# Fitting a helical minibinder to a pterin dehydratase

A tryptophan offers its broad indole ring from one helix of the target, a putative pterin-4-alpha-carbinolamine dehydratase from Rubellimicrobium. Small and hydrophobic side chains lie nearby, with charged ones along the same stretch. A 75-residue minibinder meets this site with two helices.

Target sequence: MPDLLSEAERQELLPPLGEAGWGADPDTDALRKIWKFRSFSEAWAFMSRVALLAEKRNHHPDWRNVYNVVDLRLTTHDAGGLTRLDTDMAAVIDRYAGAAEVQRDLAQEIQCLCQVQRPGHSNGPA

Starting binder sequence: GLSPRNAAKIRGLKEDLEEVMEDGHFPARSAKLVRKILETSMKILEADAESEEEKEEIKREFEKLKEMFEKFLAQ

In silico complex, binder last:
């Protein structure tokens, strides 16, 4: 089990993740990020890549998916907070997401995010 | 041919699968996960396909991925 991030590691590793859209979770020492994809198919493809990564690293995110929106949290529960396992995975997950839209307002309800009208698609929310 | 979006999704999944196969350790539960991801992803991309030709190409691409993975497991 890796150790909690030191203060030096926090100062080095967290600011770039913040610039990428990772924020603090108000309830725990955790990283949280929300993406909005063009379709469920694109969200599924993203989640499939994250699932394989989680199995490879034996480290699994806490996440929700509603239609084209993925809300994902990383923390190391056994350590009681953020470790290098979390920050390393966050960087890889960002690569998987590519150019997907990042929702920086982490207080917004996920159902509200997925109801935004999409080009060429008239079906309601999931 | 594949739409650019579906081609990118299949390419990404192939890259990730190759990384899993390079790990050297592969517990049985992970094999079941990979098979399920491949089957489910194929069905979702088929449903999103723009033509019957694209559906057939998606099937062929996923058959290649399944064969690659099963060959790895047989080692």
């Amino acid at each position: 089990m890796p150790d909690l991030l030191s203060e030096a590691e926090r100062q080095e590793l967290l600011p770039p993740l913040g610039e990428a859209g990772w924020g603090a979770d108000p309830d725990t020492d955790a990283l949280r990020k929300i993406w909005k994809f063009r379709s469920f198919s694109e969200a599924w493809a993203f989640m499939s890549r994250v699932a394989l990564l989680a199995e490879k690293r034996n480290h699994h995110p806490d996440w929700r998916n509603v239609y084209n929106v993925v809300d994902l949290r990383l923390t190391t529960h056994d350590a009681g907070g953020l470790t290098r396992l979390d920050t390393d995975m966050a960087a890889v997950i960002d690569r998987y997401a590519g150019a997907a839209e990042v929702q920086r307002d982490l207080a917004q309800e996920i159902q509200c995010l997925c109801q935004v009208q999409r080009p060429g698609h008239s079906n309601g929310p999931a | 041919g594949l739409s650019p979006r579906n081609a990118a999704k299949i390419r990404g999944l192939k890259e990730d699968l190759e990384e899993v196969m390079e790990d050297g350790h592969f517990p049985a539960r992970s094999a079941k996960l990979v098979r399920k991801i491949l089957e489910t992803s194929m069905k979702i991309l088929e449903a999103d396909a723009e033509s019957e030709e694209e559906k057939e190409e998606i099937k062929r691409e996923f058959e290649k991925l399944k064969e690659m993975f099963e060959k790895f497991l047989a080692q």

The structures here are computed, and each outcome reflects a model's assessment of the interface, with nothing measured. Every step alters the current lead, meaning the best design so far, and its mutations carry forward only if predicted binding improves.

At the start, binder helix 1 forms salt bridges from R5, D16 and E19 to target E42, R49 and K56, respectively. On binder helix 2, T40, S41 and I44 gather around target W44, binder I37 rests on target L52, and binder S30 and L33 meet target E55.

## Polar contacts from target R38 to E55

Step 1. Binder K9 hydrogen-bonds to target S41 and lies against target E42 and A45. Binder S30 hydrogen-bonds to target E55, and binder D48 grazes target S41. What do K9S, S30Y and D48H do together?

Result: Predicted binding is weaker, and the binder cannot be placed with confidence. A short serine and a bulky tyrosine may both miss the original hydrogen bonds, but no one mutation can be blamed.

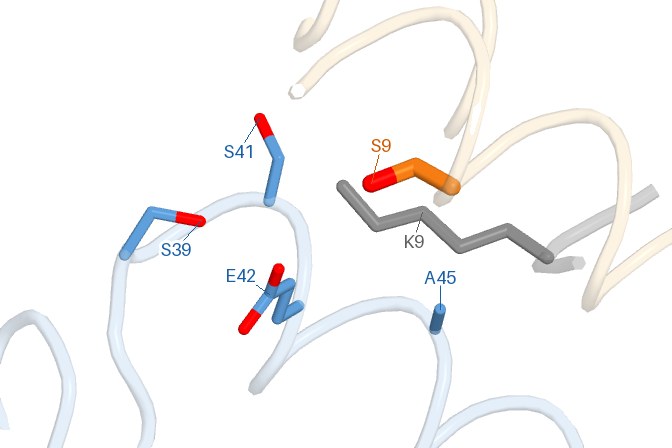
K9S near target S41, E42 and A45, with the old side chain gray, the new one orange and target residues blue. Here and below, any dashes link polar atoms that lie close in one sampled model; only those that persist from model to model count as bonds in the text.

Step 2. Binder D16, on helix 1, sits against target R49 and pairs with its positive charge. How does D16W fare?

Result: The mutation is predicted to be damaging, with no reliable bound arrangement. Tryptophan can stack on arginine, but its large ring may not fit here. This step cannot separate added bulk from lost charge.

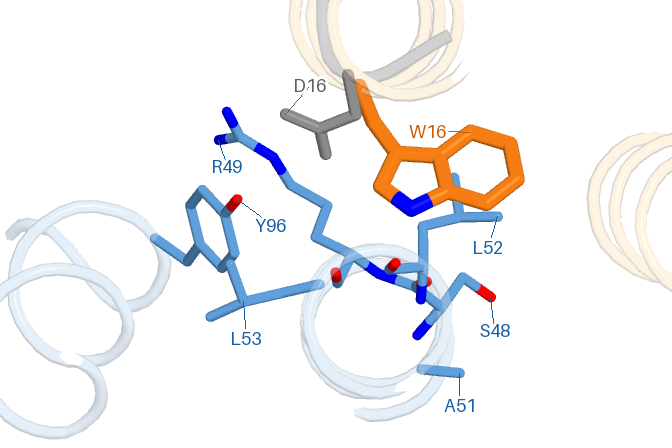
D16W overlaid on the earlier pose, near target R49, L52 and Y96.

Step 3. K9I puts a branched hydrocarbon where the binder's lysine meets target S41, E42 and A45. What follows?

Result: It is predicted to be tolerated, and the current lead stays. Binder I9 keeps only the contact with target A45, while binder R5 now nestles against target E42. The lysine's hydrogen bond seems dispensable, or its loss is offset.

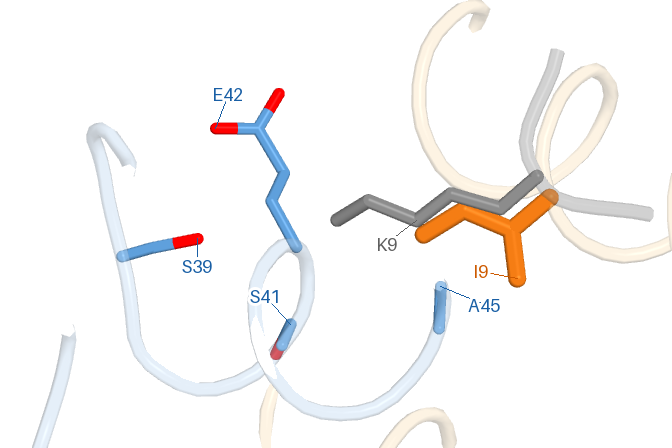
K9I beside target S39, S41, E42 and A45.

Step 4. Binder R5 forms a salt bridge with target E42 but lies near the like charge of target R38. What happens when R5E reverses its charge?

Result: Predicted binding is about the same, although the variant's placement is uncertain. Glutamate might swap one attraction and one repulsion for their opposites, but there are no dependable contacts to confirm that.

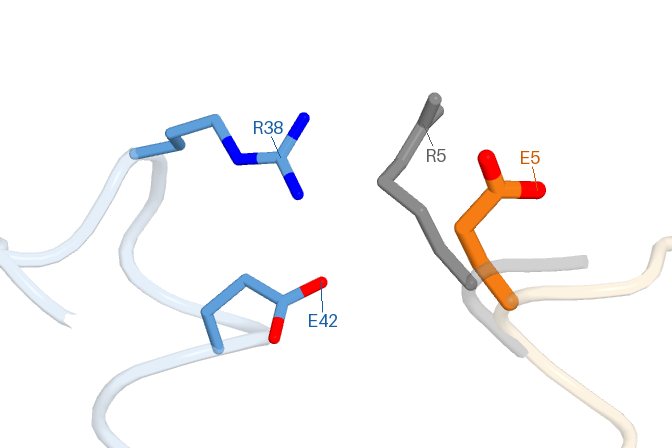
R5E with target R38 and E42.

Step 5. On helix 2, S30A removes the binder hydroxyl that hydrogen-bonds to target E55. Does it matter?

Result: S30A is predicted to weaken binding, and the model finds no convincing placement. Since alanine differs from serine only by that hydroxyl, the hydrogen bond probably helps locate this end of the helix.

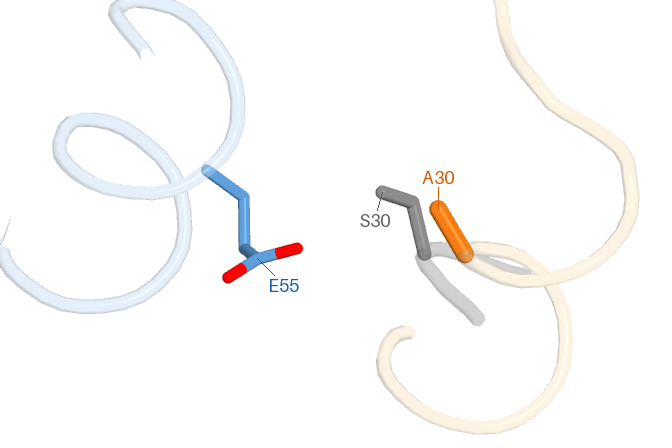
S30A superimposed on the earlier pose, beside target E55.

Step 6. R5Q places a neutral amide where the binder's arginine pairs with target E42 and approaches target R38. How does the design respond?

Result: Predicted binding holds level, so the mutation is not kept. Binder Q5 has no lasting target contact, while binder D48 gains a hydrogen bond to target S41. The arginine's salt bridge appears to offer little net benefit.

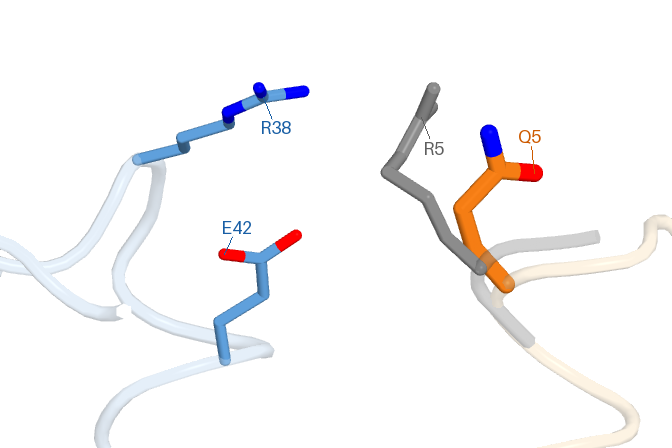
R5Q near target R38 and E42.

Step 7. S30F offers target E55 an aromatic ring in place of the binder's hydrogen-bonding serine. Which way does the prediction go?

Result: Predicted binding is weaker, with no trustworthy pose. Both small and large nonpolar replacements have now lost ground, which points to the missing hydroxyl as a shared cause.

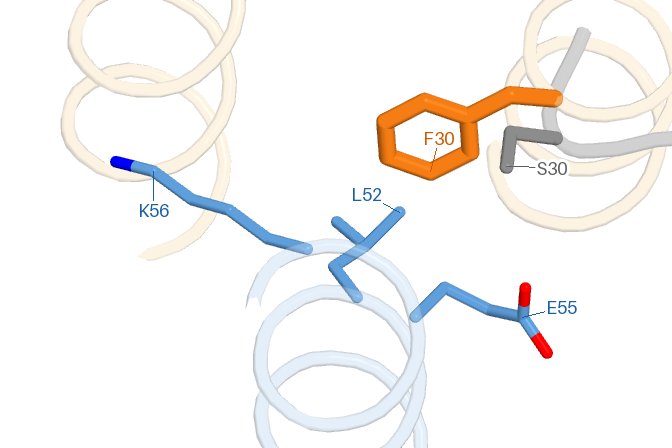
S30F with target L52, E55 and K56.

Step 8. R5Y, D16W and S30N replace the binder's polar partners for target E42, R49 and E55. What is their joint effect?

Result: The combination is predicted to be damaging, and its contacts cannot be read reliably. D16W lost ground alone and may be explanation enough, leaving open whether asparagine can stand in for serine.

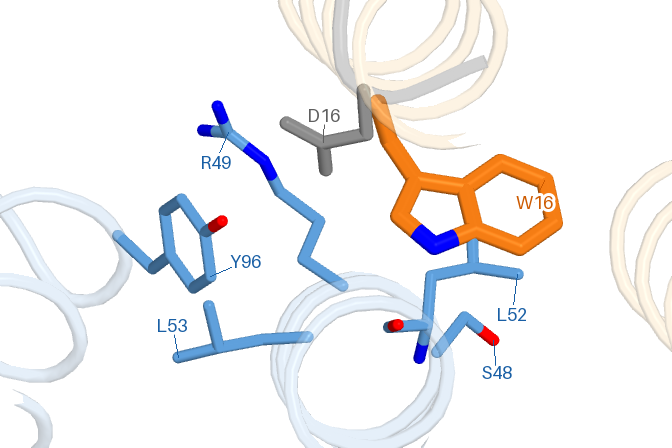
D16W from this variant, laid over the earlier pose near target R49, L52 and Y96.

Step 9. K9R and D16E preserve the binder's charges beside target E42 and R49, while S30V puts a branched side chain at the hydrogen-bonding position by target E55. How does this set compare?

Result: It is predicted to weaken binding and leaves the docking unresolved. Valine lacks a hydroxyl, consistent with the other losses at binder position 30, though the longer charged residues may contribute.

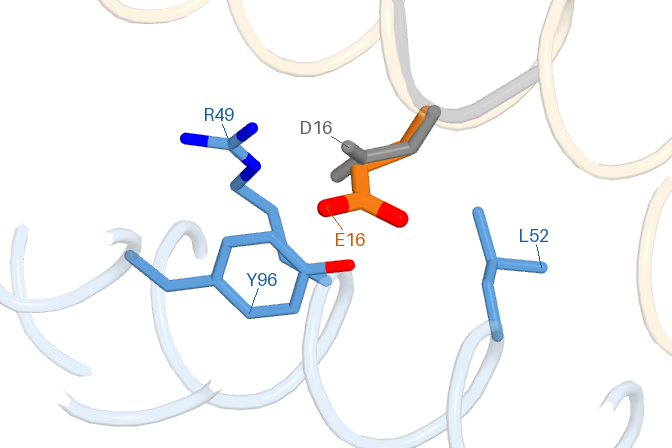
D16E overlaid on the earlier pose, with target R49, L52 and Y96.

Step 10. Binder T40 leans on target W44, and binder D16 and S30 engage target R49 and E55. What comes of adding rings at all three with D16W, S30H and T40W?

Result: Binding is predicted to be weaker, and no clear pose emerges. With two sensitive positions altered alongside it, T40W cannot be judged separately.

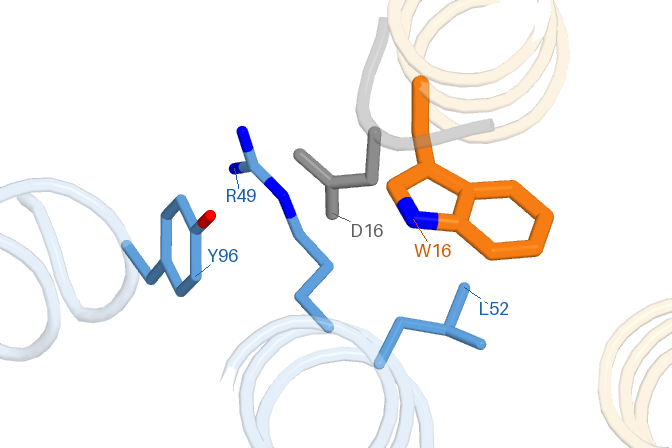
D16W in this variant, near target R49, L52 and Y96.

Step 11. Binder K9 contacts target S41, E42 and A45, binder E15 brushes target R49, and binder L33 lies against target E55. What about K9P, E15Q and L33Q?

Result: The trio is predicted to be tolerated, and the starting design remains the current lead. Binder P9 touches target A45, and neither glutamine holds a steady contact. Binder L13 now meets target S48 and R49, and binder V34 meets target L52. This new packing may offset the lost contacts and proline's usual cost in a helix.

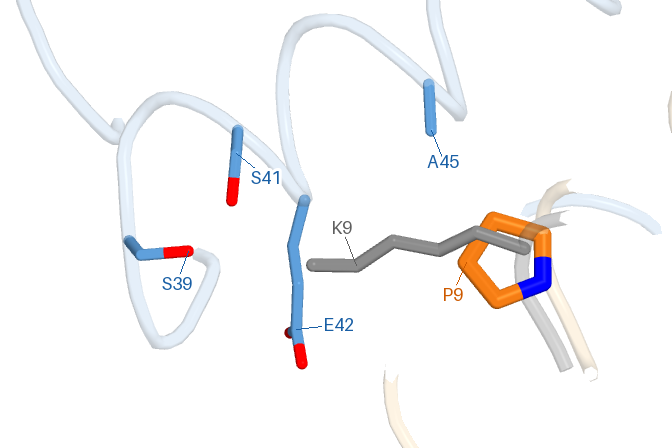
K9P beside target S39, S41, E42 and A45.

## The patch around target W44 and the edge at K56

Step 12. Binder I44, on helix 2, fits against target F40, S41 and W44. What does shortening it by one carbon with I44V do?

Result: Predicted binding is stronger, and this variant becomes the current lead. Binder V44 touches the same three residues, so the contacts alone do not explain the gain. Perhaps valine sits more comfortably against the two aromatic rings.

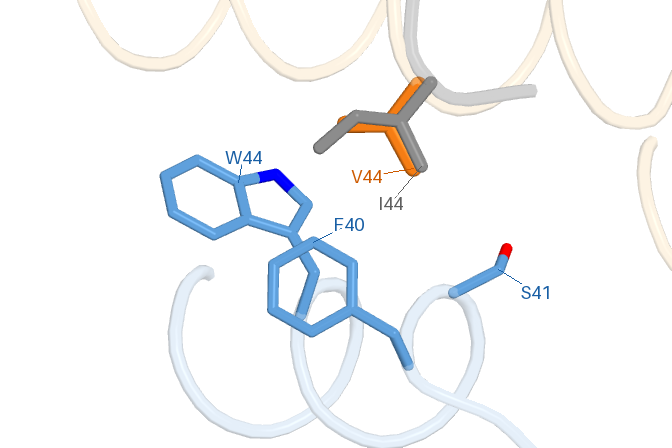
I44V against target F40, S41 and W44.

Step 13. In the current lead, binder E19 only skims target K56. How does E19D, with the same charge on a shorter side chain, perform?

Result: Predicted binding is essentially unchanged, and the mutation is left behind. Binder D19 does form a salt bridge with target K56, but such pairs can add little when water competes for both charges.

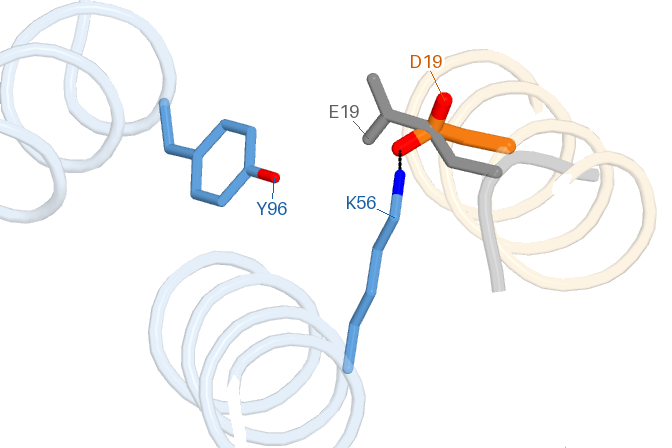
E19D near target K56 and Y96.

Step 14. Binder D48, on helix 2, now rests against target S41. What is the effect of D48P?

Result: Proline is predicted to be damaging here, and the binder's position becomes doubtful. Lacking a backbone amide hydrogen, it may distort the helix a turn away from binder V44.

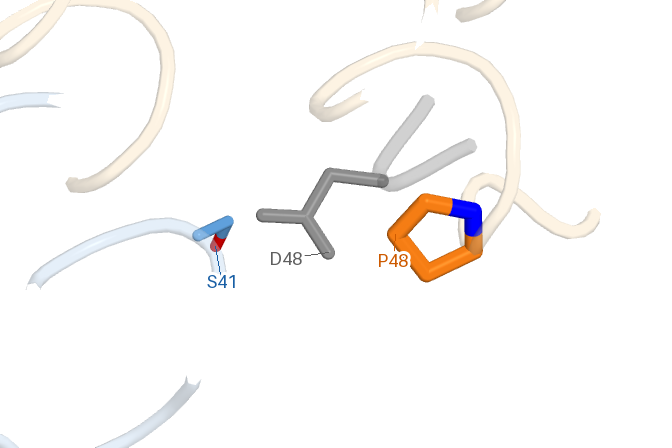
D48P beside target S41.

Step 15. E19N removes the charge from the binder residue that lightly touches target K56. Does the prediction move?

Result: The mutation is predicted to be tolerated but is not retained. Binder N19 makes similarly faint contact with target K56. Together with E19D, this suggests that charge matters little at this position.

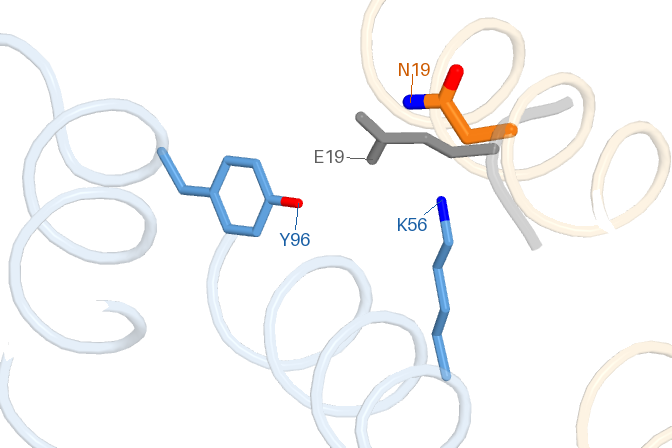
E19N with target K56 and Y96.

Step 16. Binder E19 and the binder's loop residue D23 both graze target K56, while binder L45 just reaches target S41. What do E19D, D23E and L45Y bring?

Result: Predicted binding is far stronger, and all three enter the current lead. Binder E23 lies along target K56 and forms a salt bridge with it, while binder D19 stays marginal. Binder Y45 covers target A45, whose small side chain plausibly leaves room for a ring. The gain comes despite binder D48 nearing the like charge of target E42. E19D was neutral alone, making the other two likelier contributors, but their shares are unknown.

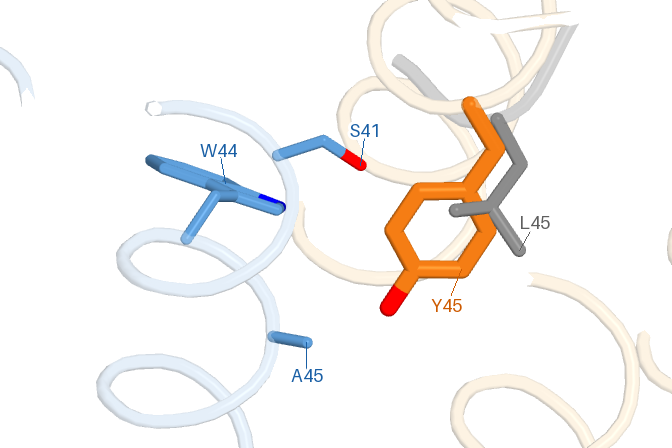
L45Y near target S41, W44 and A45.

Step 17. Binder Y45 presses on target A45. How does the larger ring of Y45W compare?

Result: Predicted binding is far weaker, so tyrosine stays. Binder W45 still touches target A45, leaving the drop unexplained by contacts. The wider indole may fit poorly, or tyrosine's hydroxyl may matter.

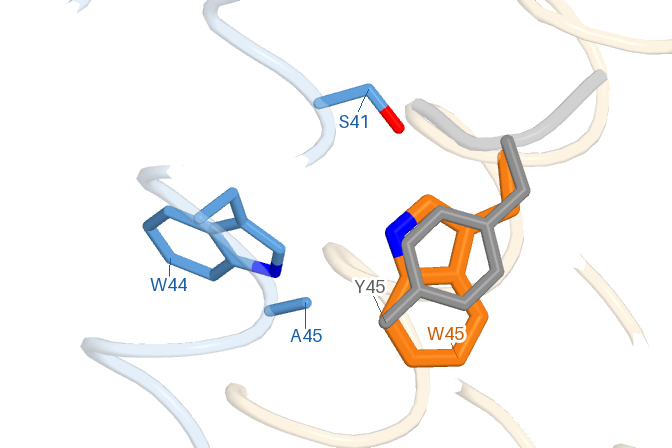
Y45W with target S41, W44 and A45.

## The middle of the site, from target W44 to E55

Step 18. Binder D16 now lies against target R49 and Y96 and retains its salt bridge to that arginine. What happens with D16S?

Result: The mutation is predicted to be highly advantageous and joins the current lead. Binder S16 touches and hydrogen-bonds to target R49, which also gains a hydrogen bond to the backbone of binder G12. Binder V20 meets target L52, while binder E23 loses its salt bridge to target K56. A small polar residue may let helix 1 settle closer, which would also explain tryptophan's poor showing here.

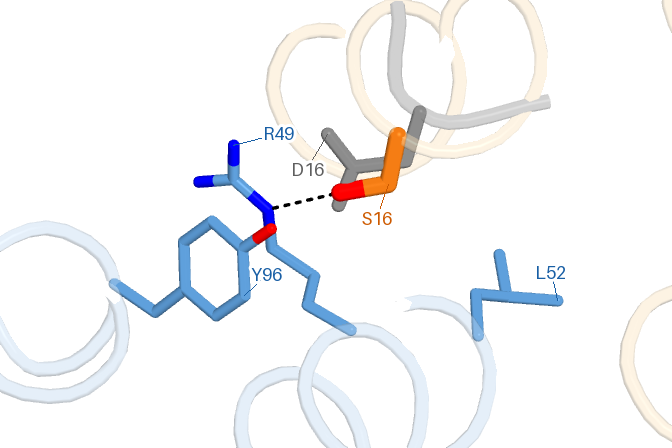
D16S near target R49, L52 and Y96.

Step 19. Binder L17 brushes target L52, binder L33 rests on target E55, and binder S41 hydrogen-bonds to target W44. What follows from L17G, L33I and S41R?

Result: Together they are predicted to weaken binding greatly, with no credible pose, and none is kept. Arginine may crowd target W44 and glycine may loosen helix 1, but neither effect is isolated.

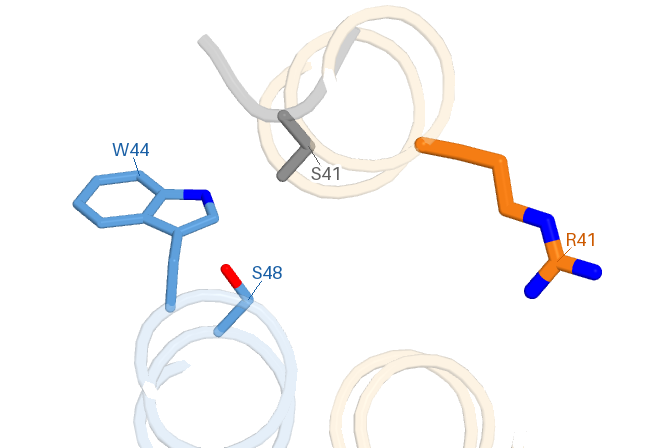
Binder S41R laid over the earlier pose, beside target W44 and S48.

## The whole interface

The best design comes from step 18. It carries D16S, E19D, D23E, I44V and L45Y, its modelled interface is confident, and its predicted binding is far stronger than that of the starting design.

Final binder sequence: GLSPRNAAKIRGLKESLEDVMEEGHFPARSAKLVRKILETSMKVYEADAESEEEKEEIKREFEKLKEMFEKFLAQ

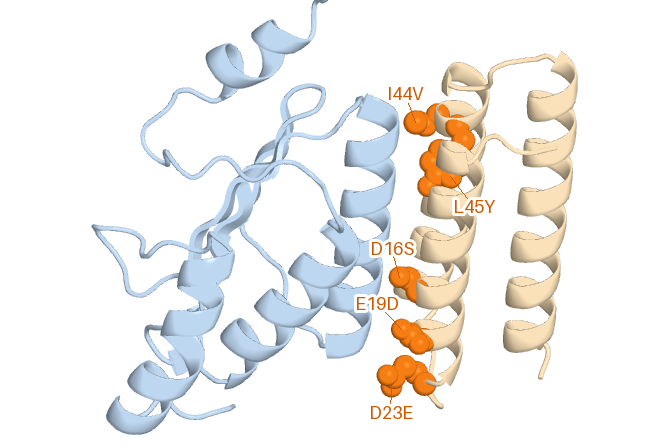
The final complex, with the target pale blue, the binder pale orange and side chains that differ from the start as orange spheres.

On binder helix 2, the predictions favor closely matched sizes: valine over isoleucine at position 44, against target F40, S41 and W44, and tyrosine over tryptophan at position 45, against target A45. They also favor keeping binder S30 as a hydrogen-bond partner for target E55. Binder T40 and S41 at target W44, and binder I37 at target L52, complete this face, though none was varied alone.

On binder helix 1, the predictions favor a small polar serine at position 16, with target R49 bonding to both that side chain and the nearby backbone. Binder positions 5, 9 and 19 accept uncharged residues, so an extra salt bridge is no guarantee of stronger predicted binding.

The changes they disfavor in the binder are tryptophan at 16 or 45, a nonpolar residue at 30, proline at 48, and the combination of L17G, L33I and S41R.